# Reading a nanobody interface, swap by swap

The target is Stress responsive A/B Barrel Domain-containing protein.

Target sequence: MITHIVFFKLMDRSSRNIEKARDVLLSMSGKIPQLRHLEVGVDVLRSERSYDLALVTKFDSLEDLQAYQAHPVHVDVTKYIASVIESAVAVDYESEI

Starting nanobody, numbered sequentially along the chain: QVQLQESGGGLVQAGGSLRVSCAASGRTSIINEMAWFRQAPGKEREFLAAMDRDGSTNYGDSVRGRFTISRDYAKNSVDLQLDGLRPEDTAVYYCAAGIFDSFNTSPGVYLYWGQGTQVTVSS

Every structure and outcome here is computed, so the verdicts reflect predicted interfaces and not measured affinities.

## 1. N104Y

With the starting nanobody as the baseline, what happens when N104Y puts a tyrosine into its CDR3 loop? Predicted affinity falls. Binder Asn104 rests against target Gln66 and hydrogen-bonds to its backbone, whereas the mutant cannot be placed reliably. A long aromatic side chain probably cannot reproduce the small amide's bonding geometry.

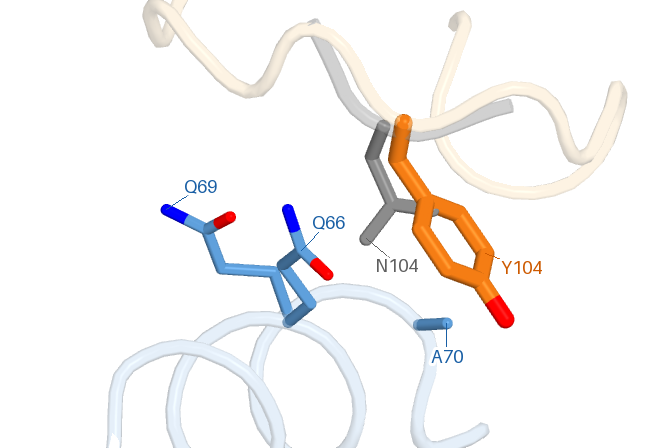
N104Y near target Gln66, Gln69 and Ala70, with the old side chain gray, the new one orange and target residues blue. Dashes in these pictures mark polar contacts in a single prediction; the text follows the consensus of the predictions, so the two can differ.

## 2. R27T + L111I

What if R27T in CDR1 is paired with L111I in CDR3? The mutant scores below the baseline. Binder Arg27 lies against target Met11 and hydrogen-bonds to the backbone of Ala82 and Ile85, while Thr27 makes no lasting contact. Binder Ile111 keeps leucine's contacts with target Thr78 and Lys79, and binder Phe100 gains target Val6. Losing arginine's reach is the likelier cause, though neither swap is isolated.

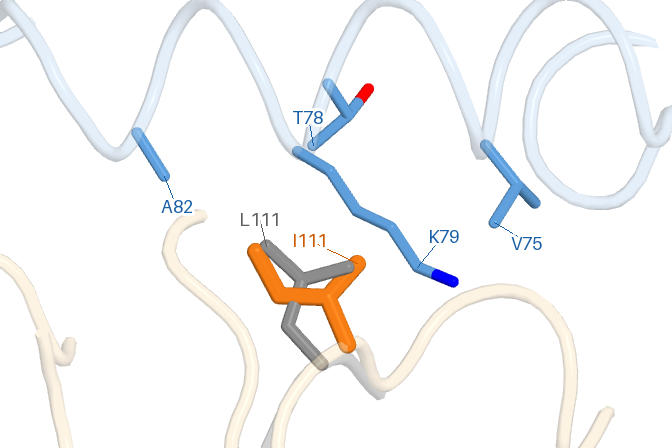
L111I beside target Val75, Thr78, Lys79 and Ala82.

## 3. S106V

Does S106V, trading a hydroxyl side chain for a hydrophobic one in CDR3, make a difference? Predicted affinity is essentially unchanged. Binder Ser106 only grazes target Ala70, and valine settles against it. Closer contact here is apparently not enough, and the baseline keeps serine.

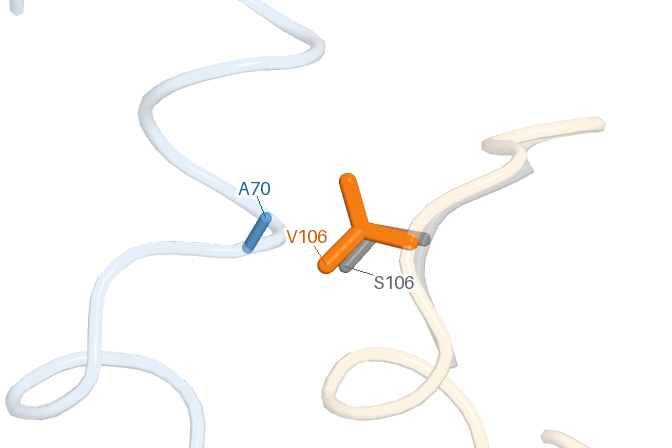
S106V next to target Ala70.

## 4. I30Y + F100Y

How does the nanobody fare with I30Y + F100Y, placing tyrosines in CDR1 and CDR3? It is expected to be a much weaker binder. In the baseline, Ile30 meets target Ala82 and Phe100 meets target Thr78; the mutant has no dependable pose. Extra bulk or a poorly accommodated hydroxyl could disturb these contacts, but the effects cannot be separated.

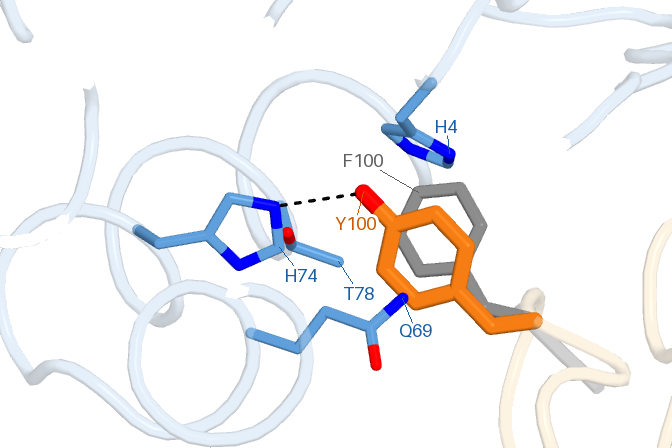
F100Y among target His4, Gln69, His74 and Thr78.

## 5. F103L + L111I

What comes of keeping both side chains hydrophobic in F103L + L111I? The mutant scores about level with the baseline and is not kept. Binder residue 103 skims target Gln66 either way. Ile111 only brushes target Thr78, Lys79 and Ala82, while the backbone of binder Ser102 gains a hydrogen bond to target Gln66. The looser packing and new bond may offset each other.

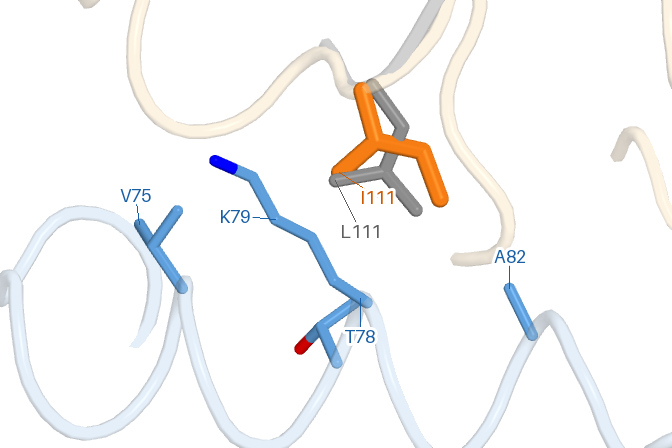
L111I with target Val75, Thr78, Lys79 and Ala82.

## 6. R27A + V109S

Suppose two side chains shrink, as in R27A + V109S: what follows? Predicted affinity decreases sharply. Alanine cannot supply binder Arg27's hydrogen bonds to the target backbone, and serine offers less nonpolar surface where binder Val109 meets target Gln69 and Ala70. Either loss could matter, and the mutant's placement is too uncertain to tell.

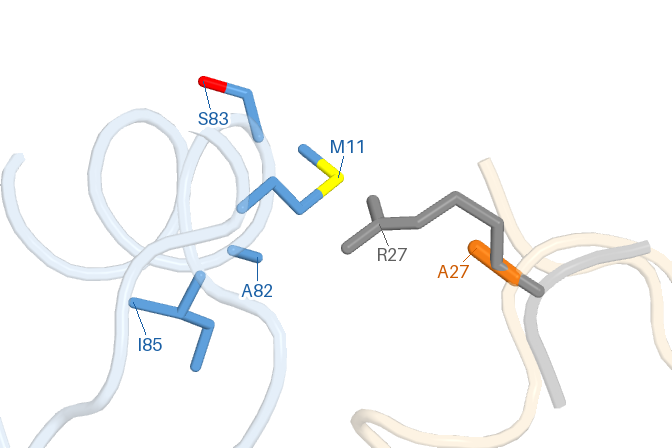
R27A near target Met11, Ala82, Ser83 and Ile85.

## 7. F100Y + L111Y

What about two tyrosines within CDR3, F100Y + L111Y? Predicted binding is far weaker. Both original binder residues lean on target Thr78, and Leu111 also reaches target Lys79. No trustworthy arrangement emerges for the mutant, perhaps because the larger side chains crowd the same stretch of helix.

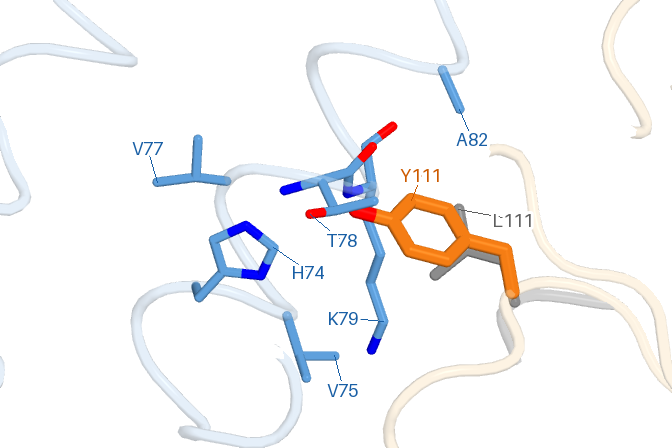
L111Y laid onto the earlier design's pose, with target His74, Val75, Val77, Thr78, Lys79 and Ala82.

## 8. S106N + V109A

Where does S106N + V109A lead, enlarging one CDR3 side chain and trimming another? Predicted affinity rises, and this mutant becomes the baseline. Binder Asn106 sits against target Ala70, which serine hardly reached, and Ala109 retains valine's contacts with target Gln69 and Ala70. The pair may let the loop fit the helix more comfortably, but neither swap can take the credit alone.

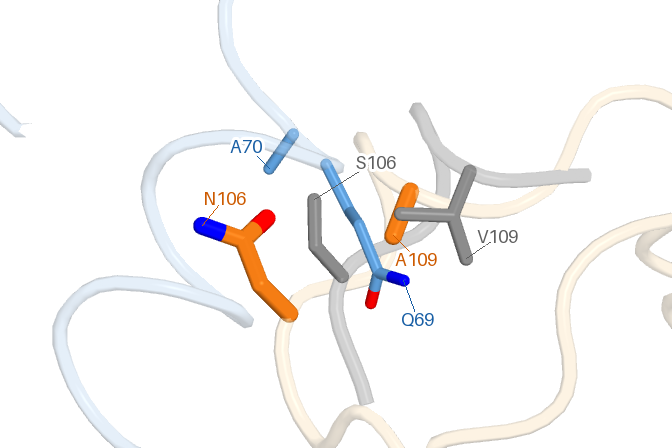
S106N and V109A beside target Gln69 and Ala70.

## 9. L111F

How does an aromatic ring compare with leucine in L111F? The mutant scores far below the new baseline. Binder Leu111 contacts target Thr78 and Lys79, while Phe111 keeps Lys79 but exchanges Thr78 for Ala82. Both side chains are hydrophobic, which suggests that size and shape matter at this spot.

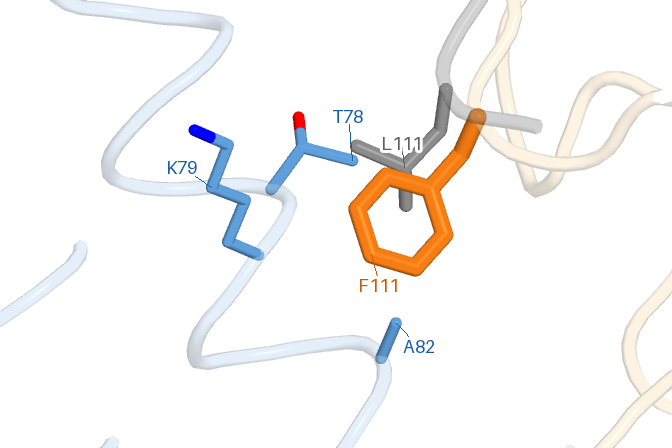
L111F against target Thr78, Lys79 and Ala82.

## 10. F100E

And if F100E replaces a ring with a negative charge? Predicted binding is stronger, so Glu100 is carried forward. In the baseline entering this trial, binder Phe100 contacts target Val6, Phe8, His74 and Thr78. Glutamate gives these up to lie against target Gln69 and hydrogen-bond to it. A carboxylate is a natural partner for a glutamine amide, and that directed bond may suit the site better than the ring's broader contact.

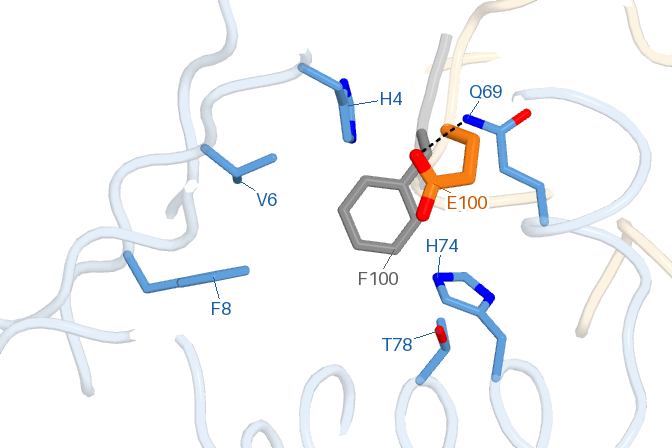
F100E among target His4, Val6, Phe8, Gln69, His74 and Thr78.

## 11. I30F + A109H

What do rings in two loops, I30F + A109H, bring? Predicted affinity falls steeply. Binder Ile30 normally rests on target Ala82, and binder Ala109 on target Gln69 and Ala70. The mutant finds no convincing position, possibly because one or both sites lack room for a ring.

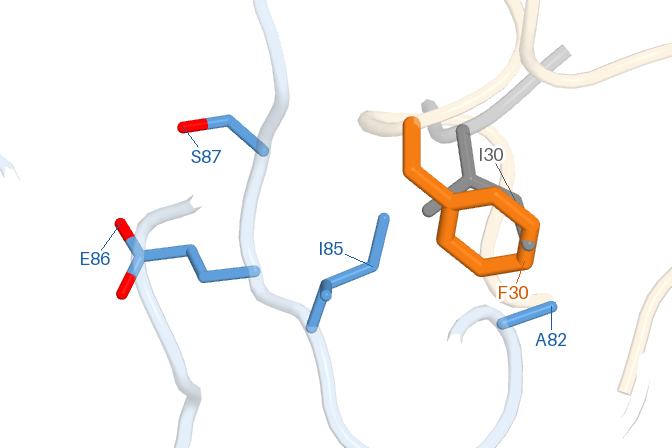
I30F near target Ala82, Ile85, Glu86 and Ser87.

## 12. S29D

Does adding an acid to CDR1 with S29D shift the result? Predicted affinity stays about the same, and serine is retained. Binder Ser29 has no persistent target partner, and Asp29 only skirts target Glu86, a like charge. Meanwhile binder Arg27 loses its contact with target Met11 and its bond to the Ala82 backbone. The contacts do not explain why these losses cost so little.

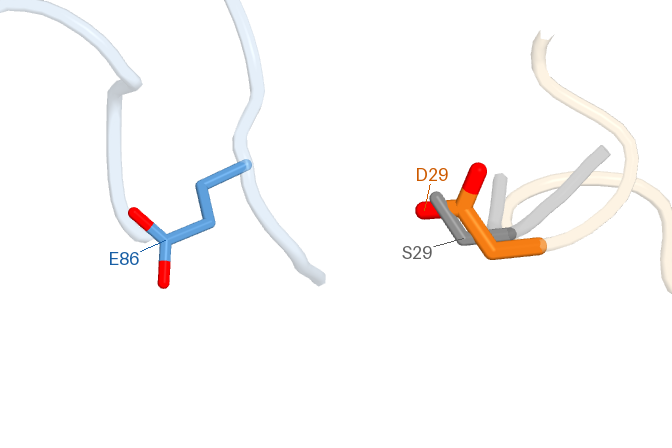
S29D beside target Glu86.

## 13. N104W + Y112L

What results when N104W + Y112L adds one aromatic side chain and removes another? The mutant is expected to be a far weaker binder. Asn104's hydrogen bond to the target Gln66 backbone is at stake, whereas binder Tyr112 only brushes target Ala82. The mutant's pose is unresolved. The earlier N104Y result casts suspicion on tryptophan, without clearing Y112L.

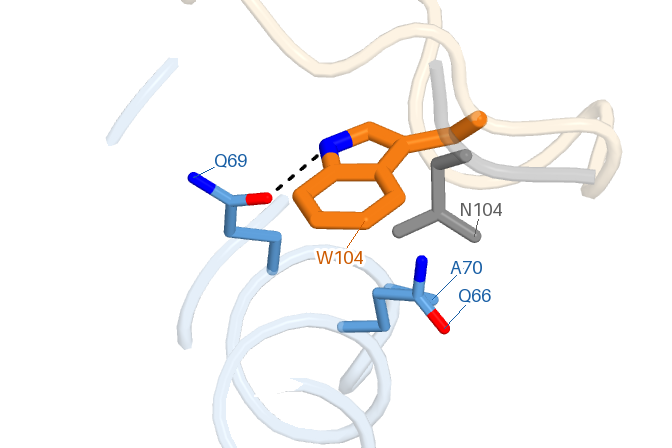
N104W near target Gln66, Gln69 and Ala70.

## 14. I30T

How does I30T, keeping a branched shape in a smaller, polar residue, compare? Predicted affinity decreases. Binder Ile30 nestles against target Ala82, but threonine makes only glancing contact with target Ala82 and Ile85. This nonpolar patch seems to favor isoleucine's extra hydrocarbon.

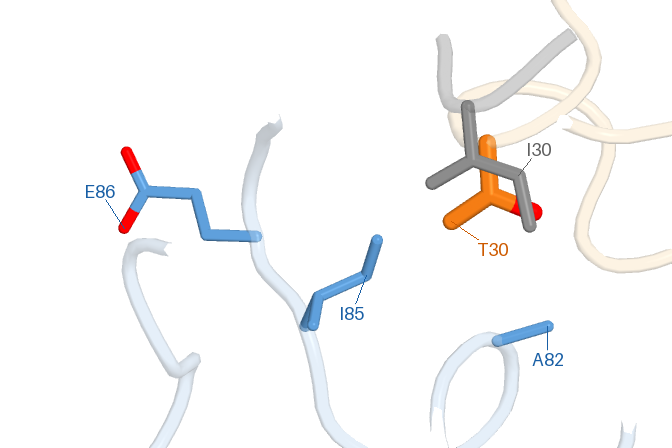
I30T with target Ala82, Ile85 and Glu86.

## 15. I99G + N106S

What happens with I99G + N106S, which introduces glycine and restores an original serine? Predicted binding is much weaker. Binder Ile99 spans target Thr78 and Ala82, and binder Asn106 meets target Ala70; the mutant cannot be positioned with confidence. Glycine removes a hydrophobic side chain and may loosen CDR3, though the serine could contribute too.

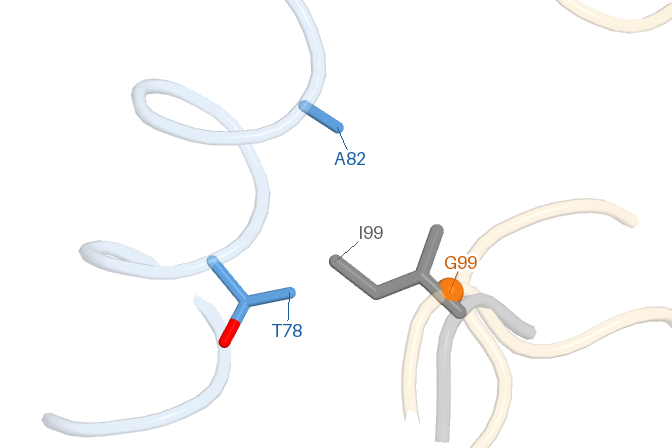
I99G beside target Thr78 and Ala82.

## 16. L111R

How does a long, positive side chain fare in L111R? The mutant scores far below the baseline. Binder Leu111 lies along target Thr78 and Lys79, while the arginine version yields no reliable complex. Repulsion from Lys79 is plausible, but uncharged phenylalanine also fared badly, so excess size may be the shared problem.

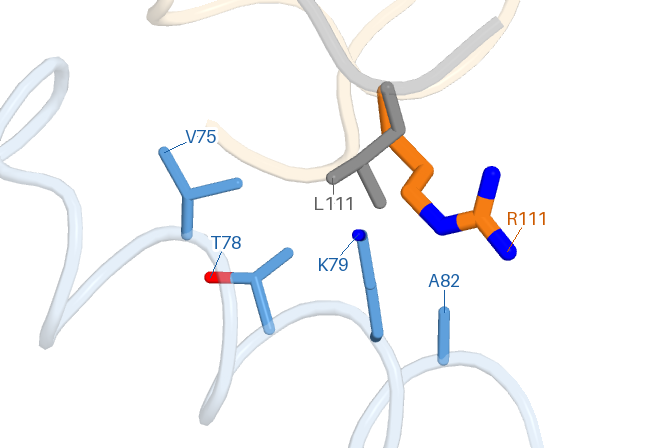
L111R near target Val75, Thr78, Lys79 and Ala82.

## 17. R27W + N104E

What is the effect of R27W + N104E, a ring in CDR1 and an acid in CDR3? Predicted affinity falls a long way. Both original binder residues hydrogen-bond to the target backbone, Arg27 at Ala82 and Ile85 and Asn104 at Gln66. Tryptophan lacks arginine's flexible reach, and charged glutamate cannot donate a side-chain hydrogen bond. Either could account for the result, but the mutant's pose is uncertain.

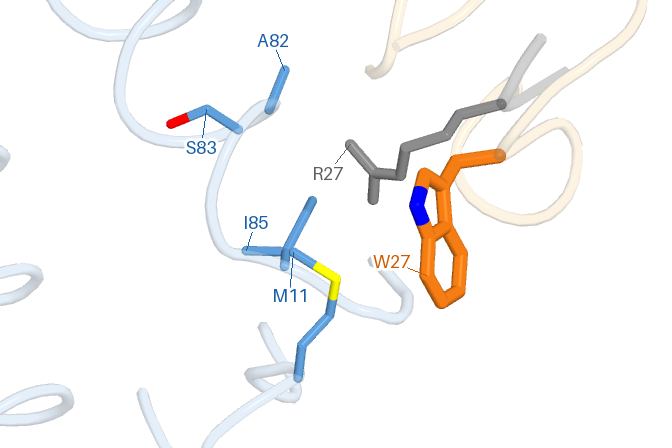
R27W near target Met11, Ala82, Ser83 and Ile85.

## 18. G108R

What if G108R puts arginine where CDR3 has no side chain at all? Predicted affinity increases, and the swap joins the baseline. Binder Gly108 hovers at the edge of contact with target Gln69, Ala70 and Val75. Arg108 lies against target Ala70, although binder Ala109 loses target Gln69. No salt bridge appears, so the gain may come from the surface arginine's long side chain provides.

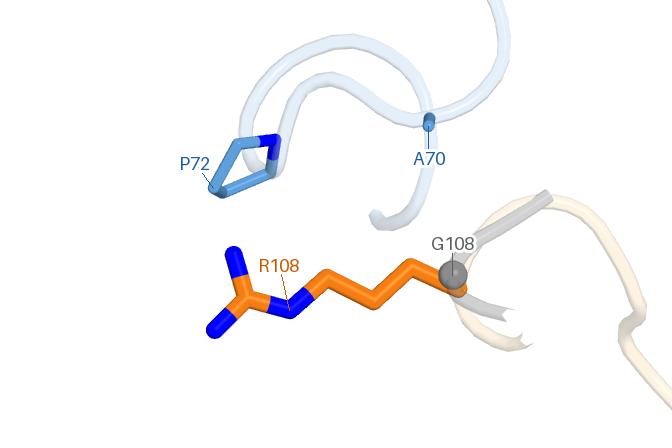
G108R beside target Ala70 and Pro72.

## 19. D52N + L111I

How does D52N + L111I fare, neutralizing a CDR2 charge while revisiting isoleucine? The mutant scores above the baseline, and both swaps are kept. Binder residue 52 has no stable target contact in either form, and Ile111 meets target Thr78 and Lys79 just as leucine does. These contacts do not explain the gain, and neither swap is tested alone.

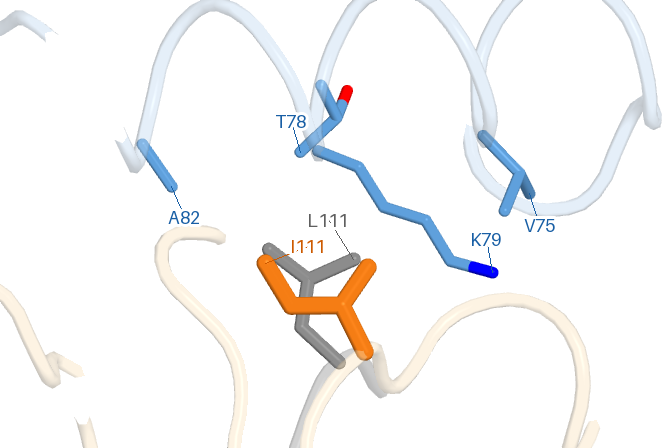
L111I alongside target Val75, Thr78, Lys79 and Ala82.

## What does this target want from a binder?

The best design overall carries D52N + F100E + S106N + G108R + V109A + L111I. It scores far above the starting nanobody, and its interface is predicted with confidence.

Final sequence: QVQLQESGGGLVQAGGSLRVSCAASGRTSIINEMAWFRQAPGKEREFLAAMNRDGSTNYGDSVRGRFTISRDYAKNSVDLQLDGLRPEDTAVYYCAAGIEDSFNTNPRAYIYWGQGTQVTVSS

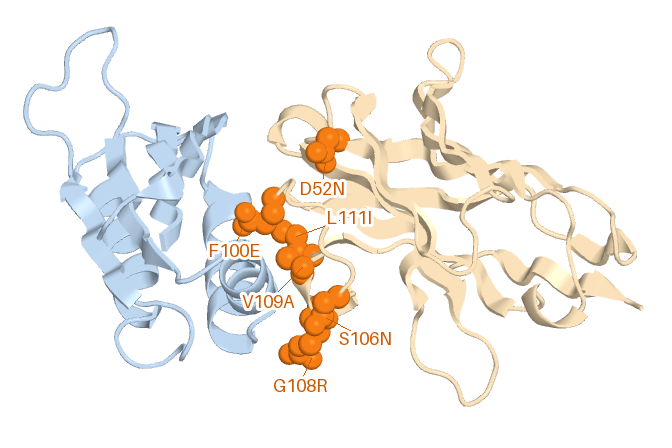
The whole final complex, with the target pale blue, the binder pale orange and side chains that differ from the start as orange spheres.

The predictions favor aliphatic side chains against the helical patch of target Thr78, Lys79 and Ala82: binder Ile30, Ile99, and leucine or isoleucine at 111. Around that patch they favor well-placed hydrogen bonds, with binder Arg27 reaching the backbone of target Ala82 and Ile85, Asn104 the backbone of target Gln66, and Glu100 engaging target Gln69. In the final model, binder Ser102 also bonds to target Gln66 and Gln69. At target Ala70, the preferred binder combination is Asn106, Arg108 and a small Ala109.

As for what to avoid, single swaps argue against phenylalanine or arginine at binder position 111, tyrosine at 104 and threonine at 30. Replacing Arg27, stripping Ile99 to glycine and putting rings at 30 or 109 are also disfavored, though that evidence comes only from paired swaps. Every mutant that introduces a new aromatic residue scores below its baseline, so the predictions favor fitted aliphatic contacts and polar partners over added rings.